A tryptophan sits near the end of our target's chain, on a strand beside a short, largely hydrophobic helix. The target is a tRNA-splicing endonuclease from Sulfolobaceae, and facing it is a 66-residue minibinder. Every structure and binding outcome here is computed, and none is measured.

The target reads: MVKALLVGSKVLVPSIDESRYLYSNGFYGKPIGISKPKGPKDIVRPLELSLIESVYLTKKGLINVVDKNGDLLEYKKLYEYSAMKINKFEILYKVYEDLREKGFIVRSGVKYGADFAVYTLGPGLEHAPYVVIAVDIDEEITPHELLSFGRVSHSTKKRLVLALVDRKSEGIRYIMFKWVKM

The starting binder reads: MDQDLSQEGAKVRLRFLPDNTLEITVTDPDGKSKTKRFNLEPGKKVRVKLSDFFDSDGVLELELLN

Backbone model:
Amino acid sequence: MVKALLVGSKVLVPSIDESRYLYSNGFYGKPIGISKPKGPKDIVRPLELSLIESVYLTKKGLINVVDKNGDLLEYKKLYEYSAMKINKFEILYKVYEDLREKGFIVRSGVKYGADFAVYTLGPGLEHAPYVVIAVDIDEEITPHELLSFGRVSHSTKKRLVLALVDRKSEGIRYIMFKWVKM
Amino acid sequence: MDQDLSQEGAKVRLRFLPDNTLEITVTDPDGKSKTKRFNLEPGKKVRVKLSDFFDSDGVLELELLN
């Protein structure tokens, strides 16, 4: 069981060996101060996990997260904390979990203007990821938000997928989204 | 003829019906709305003309993934 520490809105894995294990077995997290590790042996610093990753790994029984007082944060507590810290956490986590359970590697999509960057093999092993934006179908979206989807689709060479989350049925539908004409 | 909806202040709702039908409803600030439905069979590409809702010649292509 990997030990982890909740620090603000991030989770740290202090052990280098445990950090390498998590990175080798799913491309979880980022080593502090190393922007582009070439592979697991470049994990020579503690791993920093997002709250989304940490909730998932806790649910899977792969990490134990403690707070600054040393108290264990079980899945429910960590989920509730994360939902207070991250806007739209519920739909983001549902999409993250669904993609991970389907066998995909799921990383932050922020550099693409998306929620997730999704790989089959992993970063550095593929030409480009698919990028995913999670959309709650119970909420309305604006034309401005639709235009932003178009910009993401264009900038990623039409590799944008919308994950439409239906919280009532808990179903998720994945739609490839492309502009044919802007 | 049908009026184009006002884009400014408009809201877009996406909803799946049974049988993989995507329902797109656009409502403008005046409460006027238009609804269009598209059958999204997996692997089949569907085009959505924005001119159905707005004064826009934009065209989207959607494909439901498995």

Binder residues 59 to 65 pair, backbone to backbone, with the target strand running from Tyr174 to Lys181, which carries that tryptophan, Trp179. On another binder strand, Val12 hydrogen-bonds to the backbone of target Ile141. This design is our first running best.

The sequence containing F16Y+L50V is predicted to bind about as tightly as the start. On the binder's first strand, Tyr16 keeps the phenylalanine's contact with target Arg173 but loses Leu164 and Ile175. In a loop, Val50 still meets target Trp179 and adds Leu147. Losses and gains may cancel, and we keep neither mutation.

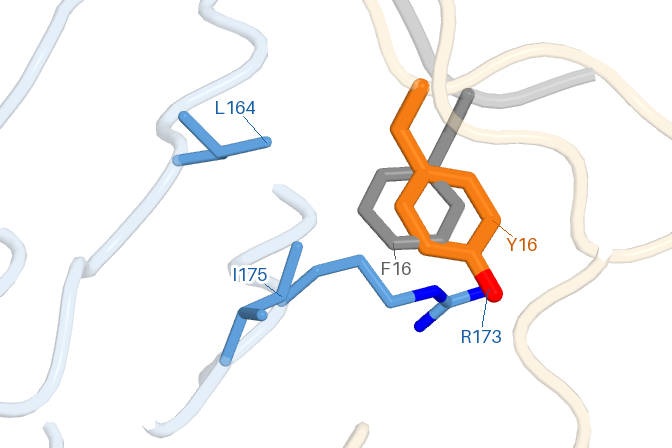
F16Y beside target Leu164, Arg173 and Ile175, with the old side chain gray, the new one orange and target residues blue. Dashes in these pictures mark polar contacts in a single prediction; a bond that most other predictions lack is treated as absent in the text.

K11V+V12W+L60N in the binder likely makes it far poorer than the running best. The pose shifts: position 11 trades target Glu140 for Pro143, Trp12 reaches Trp179 but loses the backbone bond to Ile141, and Asn60 gives up Phe177. Bulk at 12 or polarity at 60 could be responsible, but we cannot separate the mutations.

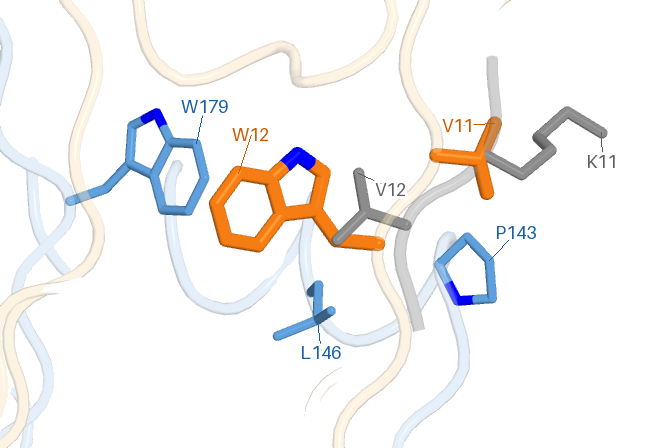
V12W and K11V near target Pro143, Leu146 and Trp179, with the old binder laid onto the new pose.

Given Q7L+D57M+E61W, we expect diminished binding. Loop residue 7 settles against target Pro143, and Trp61 preserves the glutamate's contacts with Lys178 and Val180. But Met57 loses the aspartate's salt bridge to target Lys181, and binder Val59 loses its backbone bond to that lysine. This end of the strand pairing may be fraying.

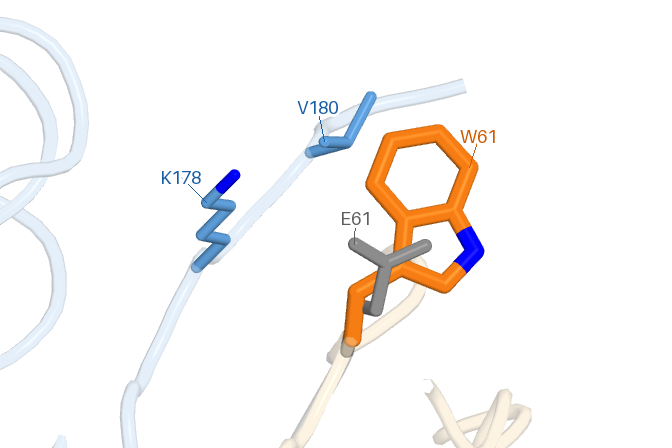
E61W beside target Lys178 and Val180.

Consider L60H. Relative to the running best, predicted affinity is essentially neither raised nor lowered. Histidine lies against target Phe177 and Trp179 as leucine does, suggesting that a flat ring can serve here even when somewhat polar. Binder Asp57 loses its salt bridge, so that bridge alone seems dispensable.

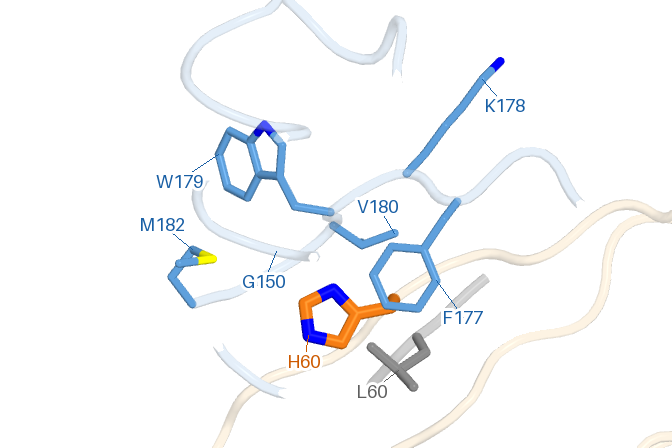
L60H among target Phe177, Trp179 and their neighbors.

We change the binder with L14Y+E61P+L62A, and the computed outcome is a steep decline. No reliable placement emerges, so we can reason only from the old contacts. Proline lacks the amide hydrogen for pairing with target Lys178, alanine offers less than leucine to Ile175 and Phe177, and tyrosine may crowd Ile141 and Leu164.

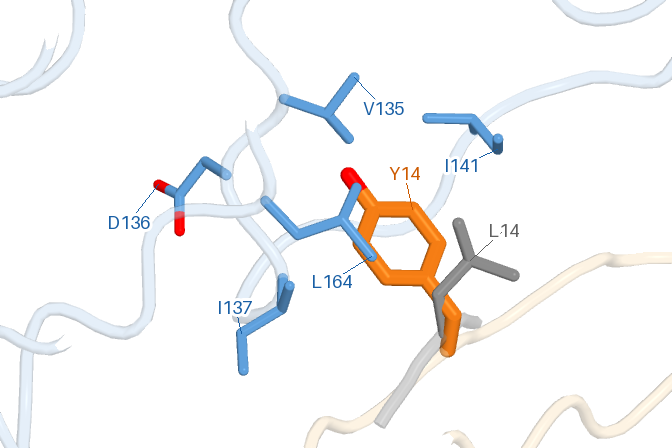
L14Y laid onto the earlier design's pose, near target Ile137, Ile141 and Leu164.

For N20L, the affinity prediction comes back flat. Asparagine and leucine alike only graze target Arg173 from this loop. Contacts appear elsewhere, including binder Val12 and Phe54 against target Pro143, without evident benefit.

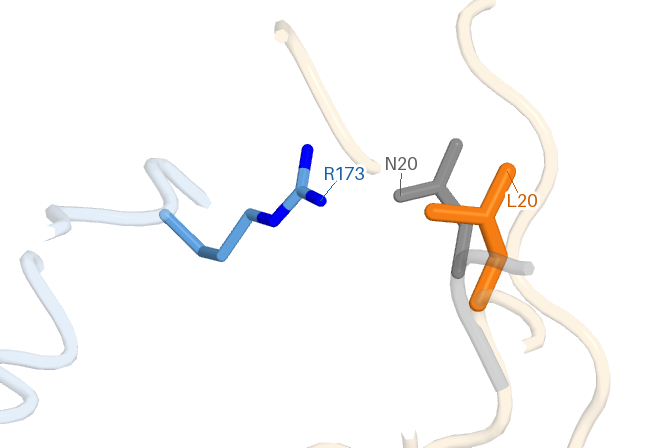
N20L beside target Arg173.

The mutant containing R47Q+E61L+L62V is modelled to bind with much the same tightness. Strand residue 47 lets go of target Val180, while Leu61 retains both that contact and the backbone bond to Lys178. The shorter Val62 keeps target Phe177 but loses Ile175, which binder Leu22 now touches, perhaps compensating.

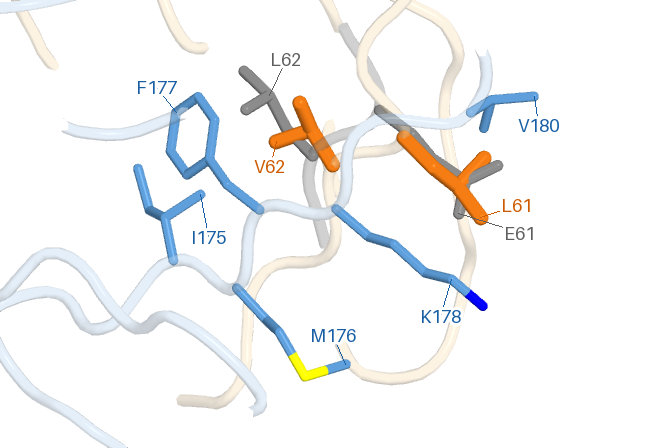
E61L and L62V along target Ile175, Phe177, Lys178 and Val180.

With G58H+L64V, the binder is predicted to be on par with the running best. Where the loop glycine hardly reaches the target, His58 hydrogen-bonds to Trp179 and rests against it and Met182. Meanwhile Val64 draws back from target Arg173, and binder Val59 stops leaning on Val180. New contacts need not mean a net gain.

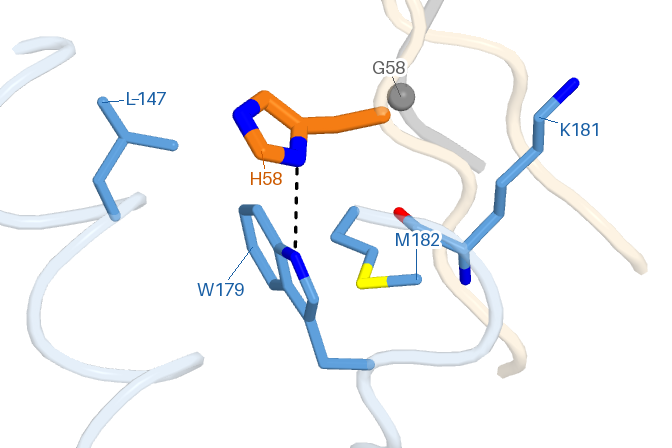
G58H near target Trp179, Lys181 and Met182.

Given Q7E, expected binding is about unaltered. Glutamate sits against target Pro143, which glutamine only brushes, but a charged side chain probably gains little from that nonpolar ring.

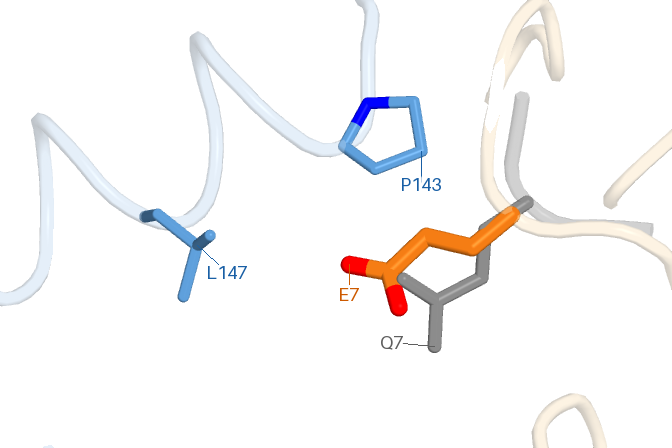
Q7E near target Pro143 and Leu147.

Now take Q7G+L60R+E63Y. Predicted affinity falls far below that of the running best. Gly7 loses a marginal contact with target Pro143, Arg60 keeps Phe177 and Trp179 and adds Gly150, and Tyr63 adds side-chain contact to its backbone bond with Met176. These contacts do not explain the fall. One plausible cost is burying arginine's charge in hydrophobic surroundings.

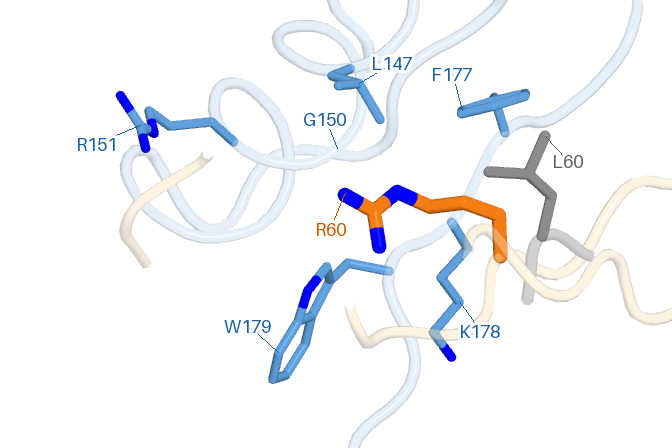
L60R among target Leu147, Gly150, Arg151, Phe177 and Trp179.

We make L64V by itself, and the computed outcome is no real change. Leucine rests against target Arg173, whereas valine only skims Arg173, Tyr174 and Ile175. The leucine's contact apparently contributes little.

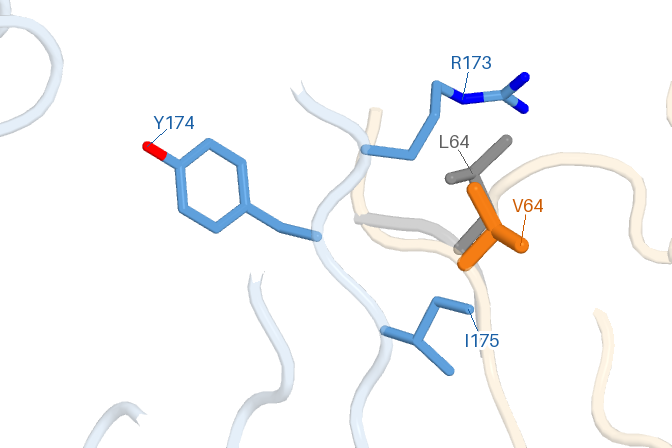
L64V beside target Arg173, Tyr174 and Ile175.

For K11E+G58I+L65R, the affinity prediction points sharply down. Glu11 replaces a positive charge with a negative one beside target Glu140. Arg65 keeps its backbone bond to target Tyr174 but loses the leucine's contact with Val161, while Ile58 gains Trp179. Repulsion and lost hydrophobic contact are both candidates. The starting design remains our running best.

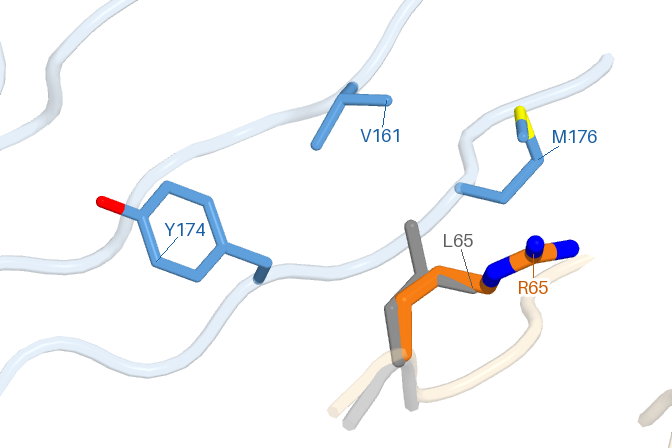
L65R beside target Val161, Tyr174 and Met176.

The sequence containing L5F is predicted to bind more tightly. Leucine in this loop has no lasting contact with the target, but phenylalanine reaches Leu146, Leu147 and Trp179. The larger ring plausibly covers the hydrophobic patch where helix meets strand. This lone mutation earns the credit, and we carry it forward.

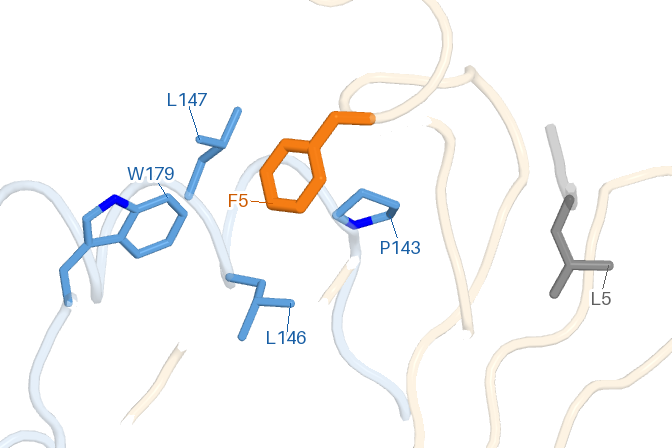
L5F near target Pro143, Leu146, Leu147 and Trp179, with the old binder laid onto the new pose.

D57N+L60K likely gives a far poorer binder than the new running best, so we drop it. The mutant finds no dependable position on the target. Beforehand, Asp57 only grazes target Met182, whereas Leu60 lies against Phe177 and Trp179. Suspicion therefore falls on the lysine's charge, as with arginine, though neither is tested alone.

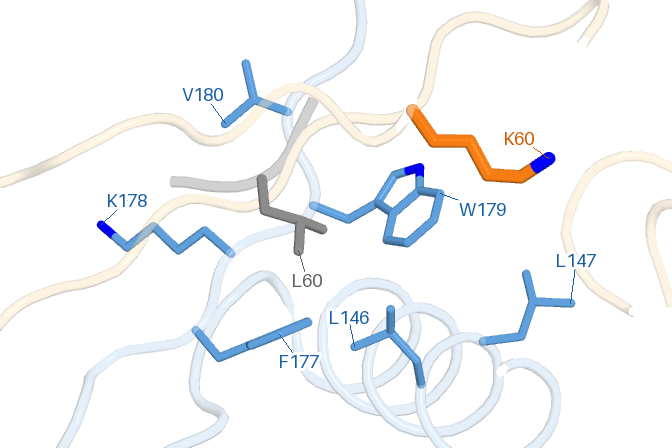
L60K laid onto the earlier design's pose, near target Leu146, Phe177 and Trp179.

Given F16T+L60F, we expect improved binding. Phe60 keeps the leucine's partners, target Phe177 and Trp179, and an aromatic ring may fit them better. The smaller Thr16 holds target Leu164 and Arg173 but releases Ile175, which binder Leu40 takes up, and binder Arg15 gains target Ile137. Either mutation could be helping, and both join L5F in the running best.

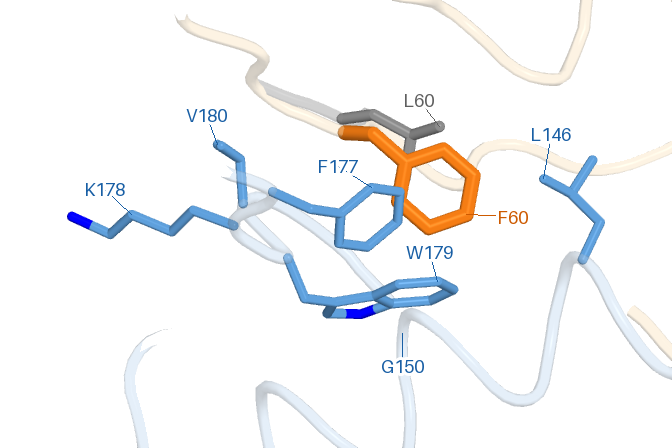
L60F among target Leu146, Phe177 and Trp179.

Consider Q7M+D19N+S56N. Relative to the running best, predicted affinity is raised, and all three are kept. Gln7 has no stable contact in the running best, but methionine lies across target Pro143 and Leu147. Binder Thr16 gains target Ile137, while binder Phe5 loses a contact with Pro143. Loop positions 19 and 56 make no steady target contact before or after, so hydrophobic Met7 is the likeliest contributor, though it is not isolated.

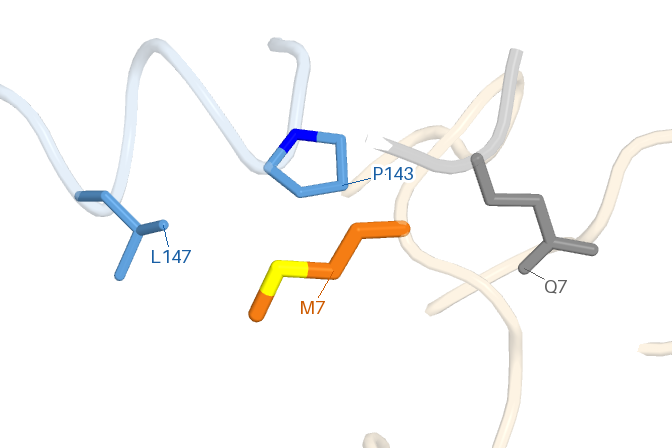
Q7M beside target Pro143 and Leu147.

That gives our overall best, L5F+Q7M+F16T+D19N+S56N+L60F, which is predicted to bind far better than the start, with a confidently modelled interface.

Its sequence reads: MDQDFSMEGAKVRLRTLPNNTLEITVTDPDGKSKTKRFNLEPGKKVRVKLSDFFDNDGVFELELLN

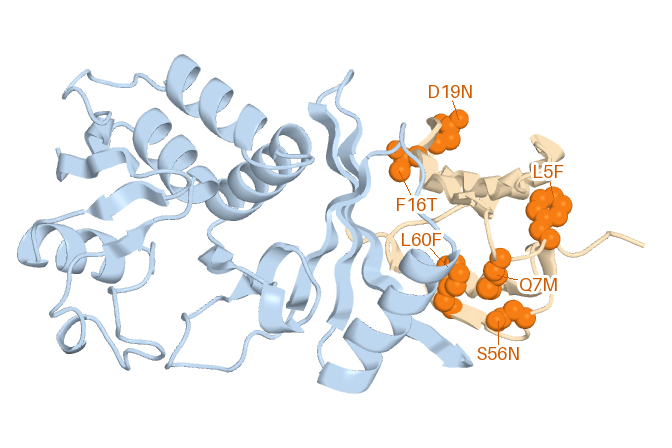
The whole final complex, with the target pale blue, the binder pale orange and side chains that differ from the start as orange spheres.

So what does this target want? The predictions favor a binder strand whose backbone pairs, through positions 59, 61, 63 and 65, with target Tyr174 to Lys181, plus a second anchor from binder Val12 to target Ile141. Against target Phe177 and Trp179, they favor a hydrophobic or ring-shaped side chain at binder position 60: leucine and histidine serve about equally, and the best design has phenylalanine. Binder position 62 accepts leucine or valine, and Leu65 covers target Val161.

The predictions also favor large nonpolar side chains at binder positions 5 and 7, directed at the target helix around Pro143 and Leu147. Their contributions may not simply add, since Phe5 is no longer among the steady contacts in the final model. Binder positions 16, 20, 47 and 64 look forgiving.

The warnings all come from combined mutations, so they are less certain. Still, the predictions argue against lysine, arginine or asparagine at binder position 60, proline in the pairing strand, great bulk at 12, arginine at 65, and a negative charge facing target Glu140.